Replacing residues in a nanobody against a transglycosylase SLT domain-containing protein

The target is the transglycosylase SLT domain-containing protein from Candidatus Atribacteria bacterium RBG_16_35_8, possibly one domain of it, and the binder is a nanobody. Residues are numbered sequentially along each chain.

Target sequence: MIFNYLQDNYPLEELPLELWEHLYPAYFEDMIREYALKYEIDPLLALAMIREESRFNAWNESVAGARGLMQIIFSTGEWIAQKLNFEDFNDEMLFSPEVNINLGCWYINYLKERFSNDLILIISGYNAGPGTTSKWLEQYDRSDLDNFVENIPYSETREHIKKVIKSYQMYKRLAQVLSKG

Starting nanobody: QVQLQESGGGLVQAGGSLRLSCAASGRTFSDYNMGWFRQAPGKEREFVAAVSRTGLIRYYADSVKGRFTISRDNAKNTVFLQMNSLKPEDTAVYYCAGSKTSAVEDTPSKYDYWGKGTQVTVSS

The predicted pose of the binder on its target:
Amino acid sequence: MIFNYLQDNYPLEELPLELWEHLYPAYFEDMIREYALKYEIDPLLALAMIREESRFNAWNESVAGARGLMQIIFSTGEWIAQKLNFEDFNDEMLFSPEVNINLGCWYINYLKERFSNDLILIISGYNAGPGTTSKWLEQYDRSDLDNFVENIPYSETREHIKKVIKSYQMYKRLAQVLSKG
Amino acid sequence: QVQLQESGGGLVQAGGSLRLSCAASGRTFSDYNMGWFRQAPGKEREFVAAVSRTGLIRYYADSVKGRFTISRDNAKNTVFLQMNSLKPEDTAVYYCAGSKTSAVEDTPSKYDYWGKGTQVTVSS
Repeated sequence: MIFNYLQDNYPLEELPLELWEHLYPAYFEDMIREYALKYEIDPLLALAMIREESRFNAWNESVAGARGLMQIIFSTGEWIAQKLNFEDFNDEMLFSPEVNINLGCWYINYLKERFSNDLILIISGYNAGPGTTSKWLEQYDRSDLDNFVENIPYSETREHIKKVIKSYQMYKRLAQVLSKG
Repeated sequence: QVQLQESGGGLVQAGGSLRLSCAASGRTFSDYNMGWFRQAPGKEREFVAAVSRTGLIRYYADSVKGRFTISRDNAKNTVFLQMNSLKPEDTAVYYCAGSKTSAVEDTPSKYDYWGKGTQVTVSS
């Protein structure tokens, strides 16, 4: 309650570092950064995705069977493992932060290349699938991304895009605050 | 400081098998991702296989996939490379390497510690 008020009504640069770290944690930071850089994606985007997918709960499992920090379903994980020459992959490994971050960061880069580094389309592709995102692009004017998001038929995907973008912006602001420190 | 020592190399006929071992001395072996690299005469050092510190992630070069298996035993501070169906083009000095990076890497510049190497020669 009070933390939401502080975020909305207080200059974020003036918040104590401990409050920033509570609202926008960076668990697994070295691992996230190094896999993100290995696969040429922004580590702060990977952090934002993890925050919104699982709240850093490595044991999280959705009703649809998405597992771990970056909420990867087995069929997606298996496909990525094949692309990585990752031998002996099984679905229980998706609960390992090490495995989940590796696969998730690779997948973000795959989406980045498929959607020409368009942040909204990357997040949409991650949540709803790249094929589904491509079908939506055929139906809506991609030159107006605000209109594109508002016309996404899945309310979960619309809200997920907004949440990830907010978290990403907050992690970027935190990084600026820490660099001025 | 970690010191790495390879063993198990030698001469083998094509189609044969060898098992390389890499013993680590010093503390904190379980803190390192481990890799095998190889270098044939006149060629650059190339990636062969890597295994994460937990053993869960194992990568292979395309040229050895299905023939080589990397593994590690953290209790014995040892990493292994089982090489089956060997070909003359597998002839090289094989190096064990350790990395402090959190991600499992396939490039030599990401590895901090190197063994002295063991020769593998595959005759036709």

Nothing here was measured: the structures are computed models, and each verdict on binding is a prediction drawn from how a structure prediction model rated the interface.

1. Would I57A, Y59T and S102P together be a step backward for this binder? Yes, predicted binding worsens by a large margin, and the starting design remains the running best. In that design I57 and Y59 sit in the binder's CDR2 loop. I57 packs against the target's F86, E98, V99 and N102, while Y59 hydrogen-bonds to Y39 and N102 and rests on F86. S102, in CDR3, packs against M31 and E34 and makes a backbone hydrogen bond to E34. The model can't place the new side chains reliably. Alanine and threonine are smaller than what they replace, so lost packing may contribute, but the round can't divide the blame among the replacements.

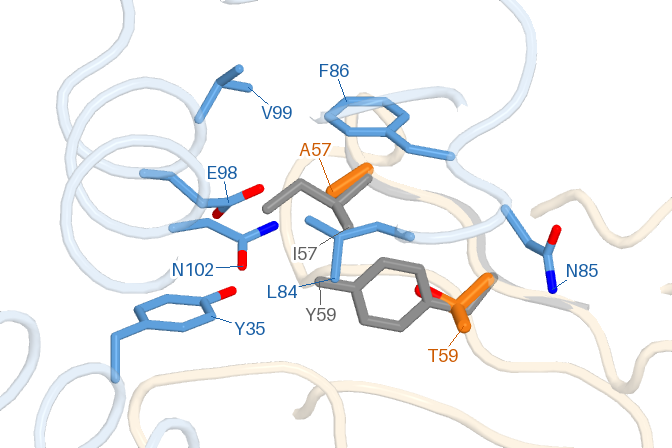
I57A and Y59T laid onto the earlier design's pose, near the target's F86, E98, V99 and N102, with the old side chains gray, the new ones orange and the target's residues blue. Each close-up shows one of several predicted models, with close polar atoms joined by dashes; the description keeps to bonds found in a majority of the models.

2. I'm sorry to bother you, but could you say whether Y59H, on its own, is a favourable change for binding the target? Unfavourable, by a wide margin in the prediction, so Y59 stays in the running best. This tyrosine hydrogen-bonds to the target's Y39 and N102 and packs on F86. With histidine there, the model offers no dependable pose, so the new contacts are unknown. Histidine is the smaller side chain, and it may not replace what tyrosine does in this version of the binder. Since nothing else changes, the predicted loss belongs to this replacement.

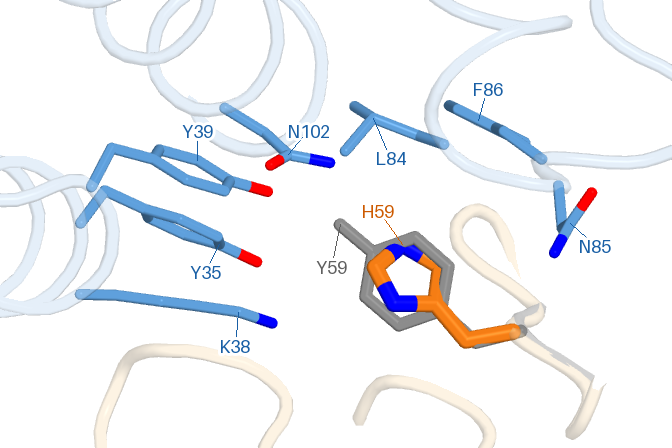
Y59H in CDR2, near the target's Y39, F86 and N102.

3. I was wondering whether you might tell me if changing R58W, S102G and A103L makes this binder a weaker binder of the target. Yes, a much weaker one by prediction, and the running best is unchanged. R58, in CDR2, forms a salt bridge with the target's D88 and a backbone-to-backbone hydrogen bond with E87. In CDR3, S102 packs on M31 and E34, A103 packs on E34 and Y35, and both make backbone hydrogen bonds to E34. The model has no firm placement for the replacements. Tryptophan carries no charge, so it can't keep the salt bridge with D88, which is one likely cost among changes that can't be separated.

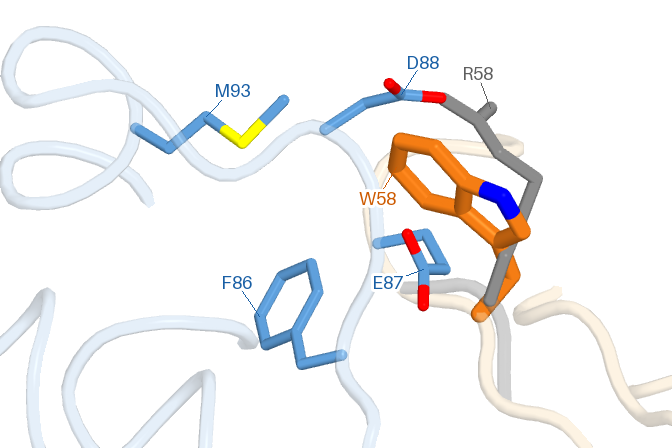
R58W laid onto the earlier design's pose, near the target's E87 and D88.

4. State whether A103V with E105D is favourable or unfavourable for binding. Neither; the prediction looks neutral, and the running best keeps A103 and E105. Both positions are in CDR3. V103 still packs on the target's E34 and Y35 and now reaches K38, but its backbone hydrogen bond to E34 is gone. Residue 105 has only a marginal contact with K38 before and after. Elsewhere in the binder, Y59 gains packing on L84 and S102 gains a hydrogen bond to E34, while V104 loses its backbone hydrogen bond to Y35. Perhaps these gains and losses roughly cancel.

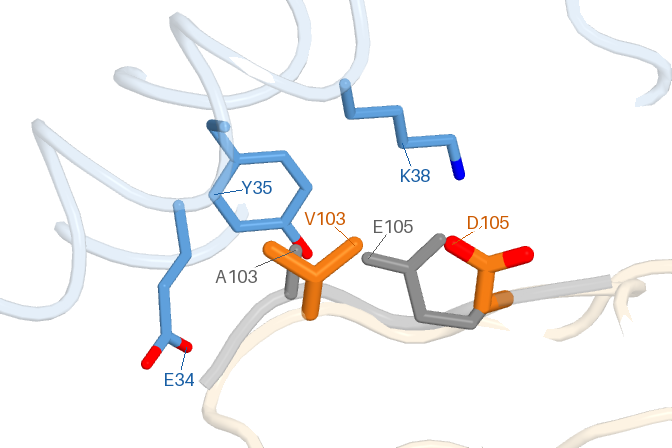
A103V and E105D in CDR3, near the target's E34, Y35 and K38.

5. Could Y59L and A103R give the binder a tighter hold on the target? No, a far looser hold is predicted, and neither replacement is kept. In the running best, Y59 hydrogen-bonds to the target's Y39 and N102 and packs on F86, while the small A103 packs on E34 and Y35 and makes a backbone hydrogen bond to E34. The pose with the new residues is too uncertain to read. Leucine's side chain can't form hydrogen bonds, so Y59's are probably lost. How much arginine adds to the damage is unknown.

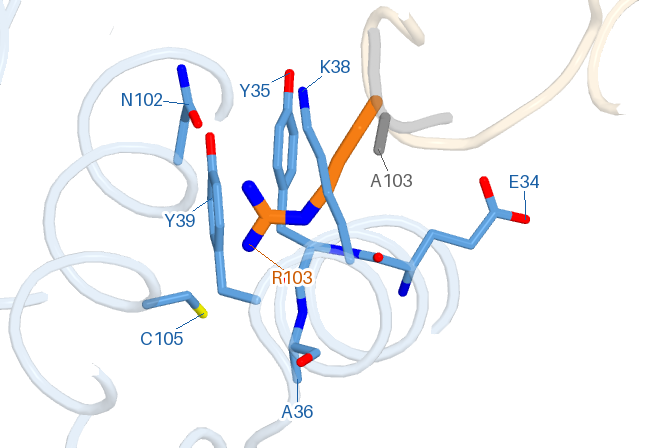
A103R laid onto the earlier design's pose, near the target's E34, Y35 and K38.

6. Consider S102N together with V104Y. Do they raise, lower, or preserve binding to the target? They lower it sharply, by the model's reckoning, so the running best stands. These CDR3 residues lie against one of the target's helices: S102 packs on M31 and E34 with a backbone hydrogen bond to E34, and V104 makes backbone hydrogen bonds to Y35 and K38. No trustworthy arrangement emerges for N102 or Y104. Tyrosine is much bulkier than valine, which may be hard to fit at 104, though the two replacements were never tried apart.

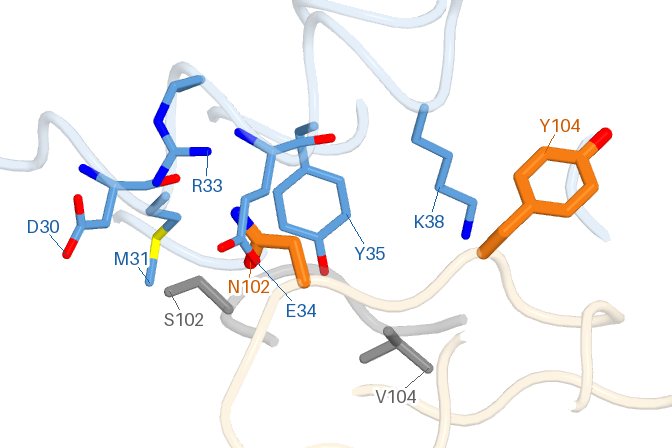
S102N and V104Y laid onto the earlier design's pose, near the target's M31, E34, Y35 and K38.

7. Would I57L with Y59W be a step backward for this binder? Yes, predicted binding falls a long way, and both original residues stay. I57 packs on the target's F86, E98, V99 and N102. Beside it, Y59 hydrogen-bonds to Y39 and N102 and touches F86. The model is unsure where the new pair would sit, so there are no new contacts to compare. Tryptophan keeps an aromatic ring but is larger than tyrosine, and the extra bulk may fit poorly. Leucine could equally be at fault.

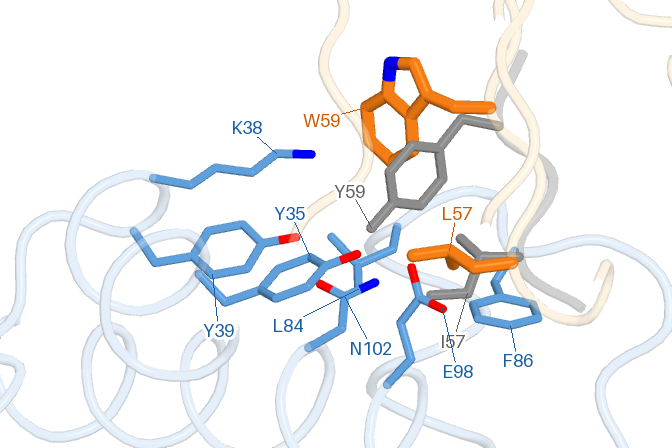
I57L and Y59W in CDR2, near the target's F86, E98 and N102.

8. I'm sorry to bother you again, but could you say whether Y32L plus S102Y is a favourable change for binding the target? Favourable: the prediction is plainly better, and the running best now carries L32 and Y102. Position 32, in CDR1, has no steady contact with the target before or after. At 102, serine's packing on M31 and E34 extends to D30 once tyrosine is there, and the backbone hydrogen bond to E34 remains. The larger aromatic side chain probably covers more of the helix. Still, the two replacements arrived together, so the credit isn't settled.

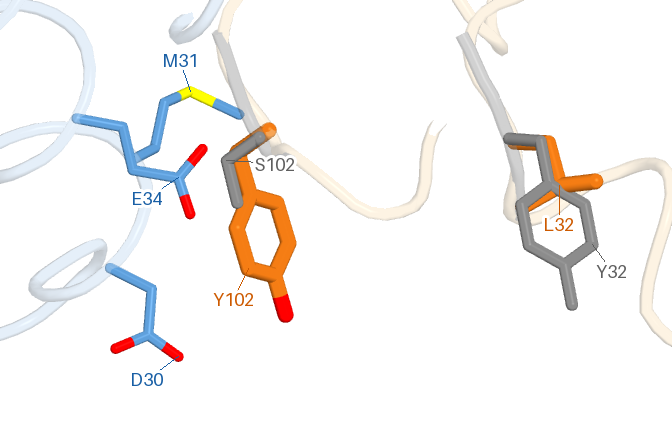
S102Y and Y32L, near the target's D30, M31 and E34.

9. I was wondering whether you might tell me if Y102W with V104A makes this binder a weaker binder of the target. Yes, much weaker in the prediction, so Y102 and V104 both stay. Y102 packs on the target's D30, M31 and E34 and makes a backbone hydrogen bond to E34, while V104 makes backbone hydrogen bonds to Y35 and K38. The model can't settle on a pose for either new residue. Tryptophan is bulkier than tyrosine and may overfill this site, but alanine's share of the loss can't be told apart.

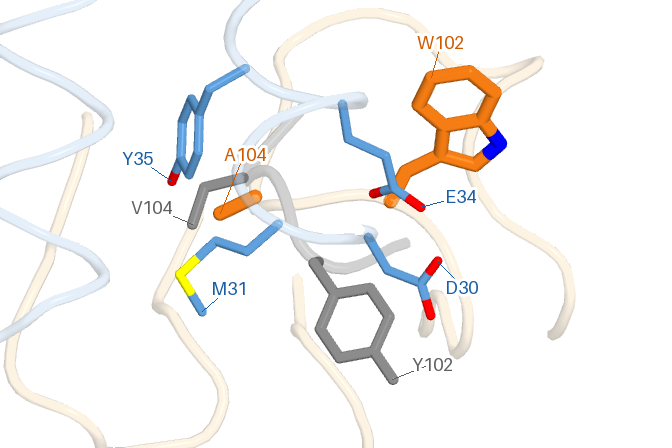
Y102W and V104A laid onto the earlier design's pose, near the target's D30, M31, E34 and Y35.

10. State whether S52H, T101H and E105Q, made together, are favourable or unfavourable for binding. Unfavourable, and strongly so according to the model; the running best doesn't move. S52, in CDR2, hydrogen-bonds to the target's E98. In CDR3, T101 has only a slight contact with E34, and E105 a slight one with K38. Where the replacements would settle is unclear. Histidine is much larger than serine, so it may disturb the close approach to E98, though this round can't isolate that effect.

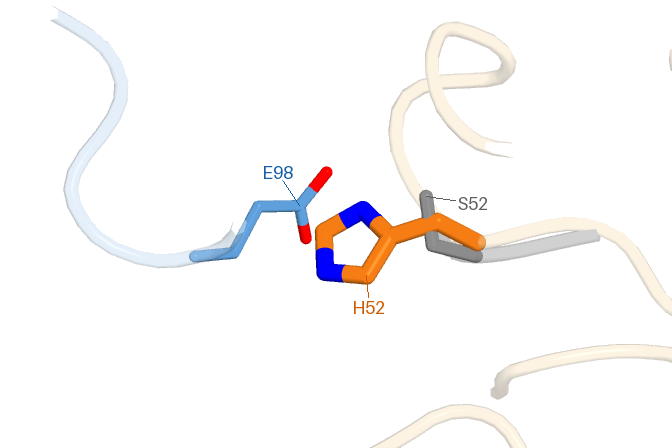
S52H laid onto the earlier design's pose, near the target's E98.

11. Could I57L and A103I give the binder a tighter hold on the target? No, the predicted hold is far looser, and I57 and A103 are retained. In the running best, I57 packs on the target's F86, E98 and V99, and A103 packs on E34 and Y35 with a backbone hydrogen bond to E34. The model is not confident about either new side chain. Leucine matches isoleucine in size but not in shape, so the fit at 57 may be exacting. That remains a suspicion, because I57L has again been tried only in company.

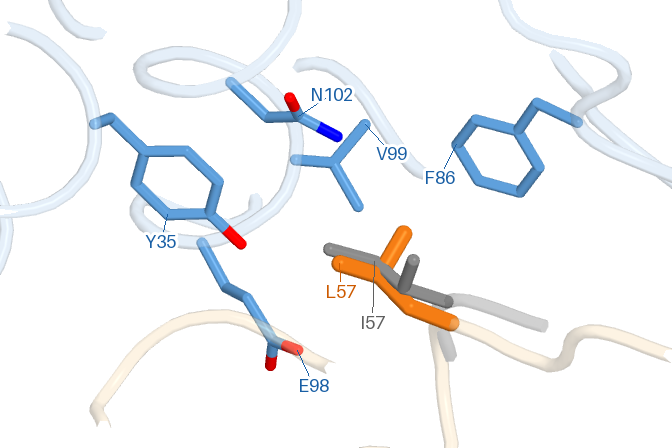
I57L in CDR2, near the target's F86, E98 and V99.

12. Consider T101L, A103V and V104I. Do they raise, lower, or preserve binding to the target? They raise it, the model predicts, and all of them enter the running best. L101 now packs on the target's E34, where threonine made only a slight contact. V103 keeps the backbone hydrogen bond to E34 and the packing on E34 and Y35, and adds K38. I104 gives up the backbone hydrogen bonds to Y35 and K38, leaving a faint contact with K38. Farther off, R58 loses its backbone hydrogen bond with E87, and Y59 loses its packing on F86 and its hydrogen bond to N102. The larger nonpolar side chains may repay those losses through packing, but only as a group.

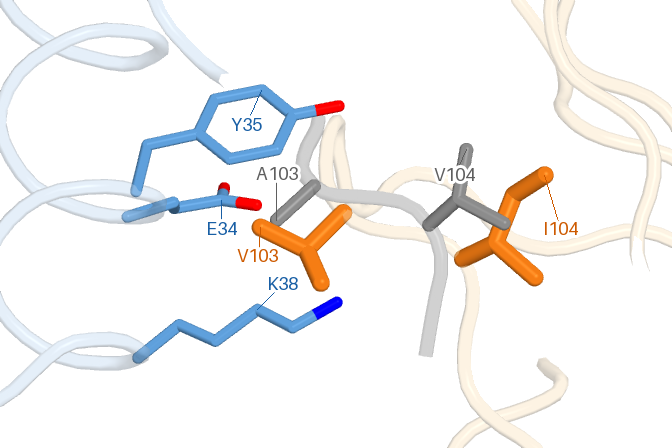
A103V and V104I in CDR3, near the target's E34, Y35 and K38.

13. Would L56P be a step backward for this binder? Yes, a large one by prediction, so L56 stays. This CDR2 leucine packs on the target's M93 and V99, and the modelled proline still touches both. The only other recorded change is that the binder's T54 no longer packs on E98. Those contacts hardly account for so large a drop, and the cause is best left open. The replacement was made alone, however, so the predicted harm is its own.

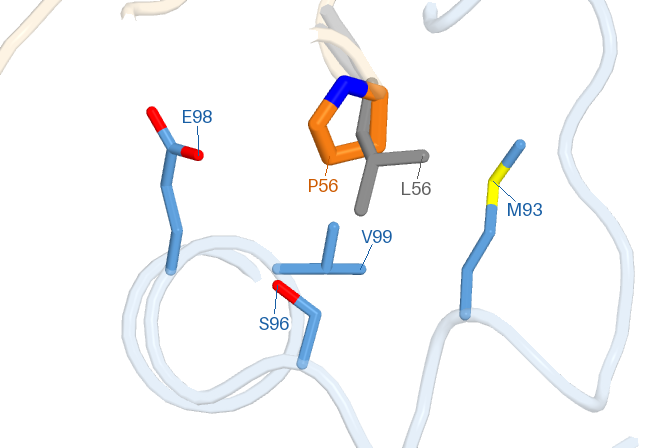
L56P in CDR2, near the target's M93, E98 and V99.

14. I'm sorry to trouble you once more, but could you say whether Y102L with V103S is a favourable change for binding the target? Neutral, neither favourable nor harmful in the prediction, and the running best keeps Y102 and V103. L102 holds the same contacts as tyrosine: packing on the target's D30, M31 and E34, and the backbone hydrogen bond to E34. S103 keeps its backbone hydrogen bond to E34 and its packing on E34 and Y35 but loses K38, as might be expected of a smaller side chain. Elsewhere, R58 regains its backbone hydrogen bond with E87, and Y59 gains a hydrogen bond to Y39 and packing on L84, while L56 loses M93.

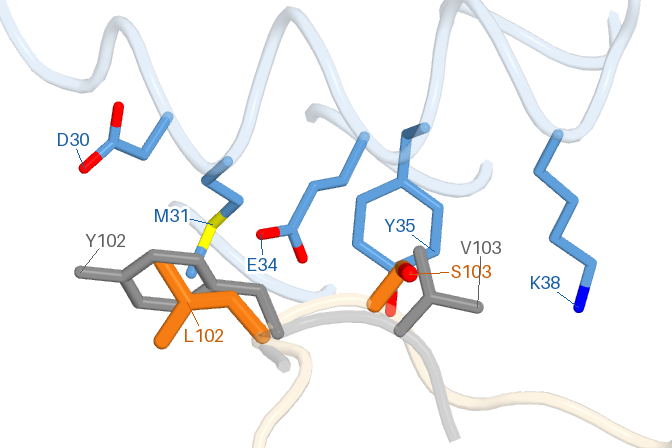
Y102L and V103S in CDR3, near the target's D30, M31, E34, Y35 and K38.

15. I was wondering whether you might tell me if L56V makes this binder a weaker binder of the target. Yes, much weaker, the model predicts, and L56 is kept. Leucine packs on the target's M93 and V99; valine holds on to M93 but loses V99. Valine is the smaller side chain and probably can't cover both. With no other replacement in the round, the predicted loss can be laid to this one.

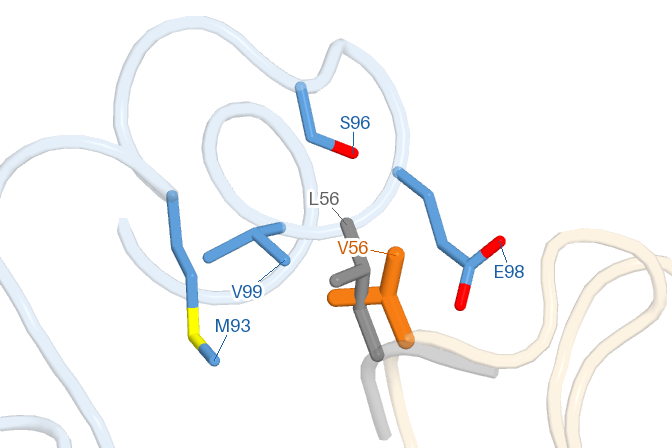
L56V in CDR2, near the target's M93 and V99.

16. State whether S52Q, Y59V and L101V together are favourable or unfavourable for binding. Unfavourable, with a large predicted loss, and the running best is untouched. S52 hydrogen-bonds to the target's E98, and L101 packs on E34. Y59 by now makes only slight contacts with K38, L84 and N102. The model gives no reliable position for the new side chains. Glutamine is bulkier than serine and may sit awkwardly beside E98, but the other replacements could matter as much.

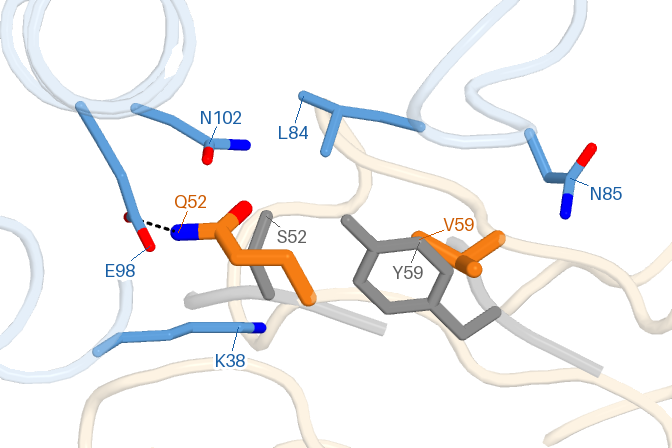
Y59V and S52Q in CDR2, near the target's K38, L84, E98 and N102.

17. Could Y59N give the binder a tighter hold on the target? Yes, a tighter hold is predicted, and N59 joins the running best. The tyrosine it replaces had only slight contacts with the target's K38, L84 and N102, and asparagine has no steady contact at all. The contacts therefore don't explain the gain. They do suggest that little was left to lose here, unlike in the starting design, where Y59 had hydrogen bonds and packing. The replacement stands alone, so the predicted improvement is its own.

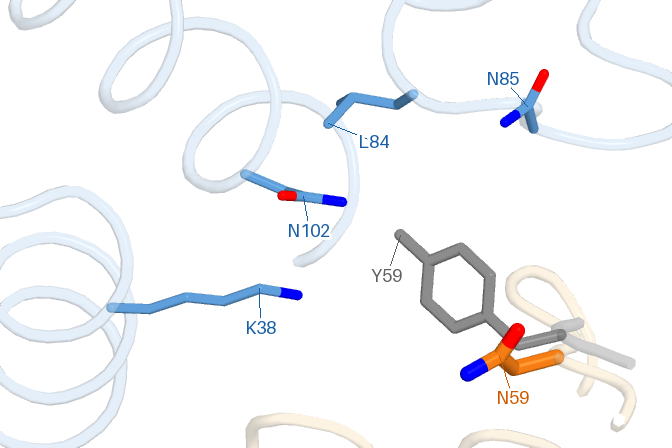
Y59N in CDR2, near the target's K38, L84 and N102.

The overall best is this last running best. It carries Y32L, Y59N, T101L, S102Y, A103V and V104I, and is predicted to bind far better than the starting design.

Final nanobody: QVQLQESGGGLVQAGGSLRLSCAASGRTFSDLNMGWFRQAPGKEREFVAAVSRTGLIRNYADSVKGRFTISRDNAKNTVFLQMNSLKPEDTAVYYCAGSKLYVIEDTPSKYDYWGKGTQVTVSS

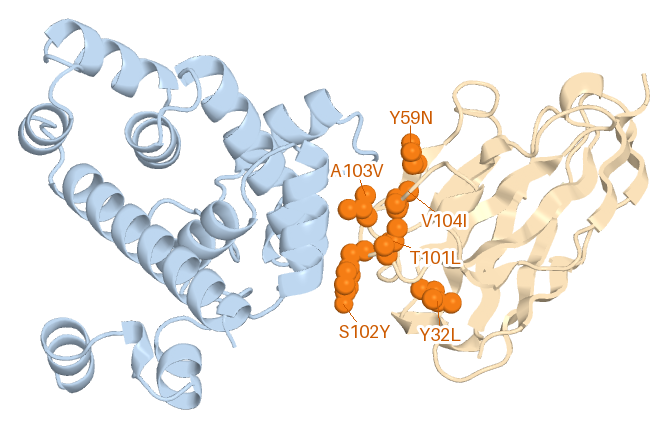
The whole final complex, with the target pale blue, the binder pale orange and the side chains that differ from the start shown as orange spheres.

What does this target want from a binder? The predictions favor two groups of contacts. In CDR2, they favor a leucine at 56 to cover the target's M93 and V99; proline and valine each cost a great deal when tried alone. Next to it, I57 packs on F86, E98 and V99, and alanine and leucine appear there only in losing combinations. S52 and T54 hydrogen-bond to E98. Keeping 52 small and polar looks prudent, since histidine and glutamine both came with large predicted losses, though never alone; T54 was never varied. An arginine at 58 suits the acidic D88, and the one round that removed its charge fared badly, again with other changes present.

In CDR3, the predictions favor side chains that pack along the helix holding D30, M31, E34, Y35 and K38. Leucine at 101, a sizeable tyrosine or leucine at 102, and valine at 103 all fit that picture, although their effects were seen only in combinations. Position 103 also tolerates serine in the prediction, while arginine, leucine and isoleucine there appear only in losing groups. At 102, glycine, proline, asparagine and tryptophan share that fate. Isoleucine is acceptable at 104 within its winning group.

Position 59 teaches caution: histidine is predicted to hurt the starting design, yet asparagine helps after the loops around it have changed. A residue's value depends on its surroundings, so the predictions favor testing a position again once its contacts have shifted, and testing replacements singly when the cause matters.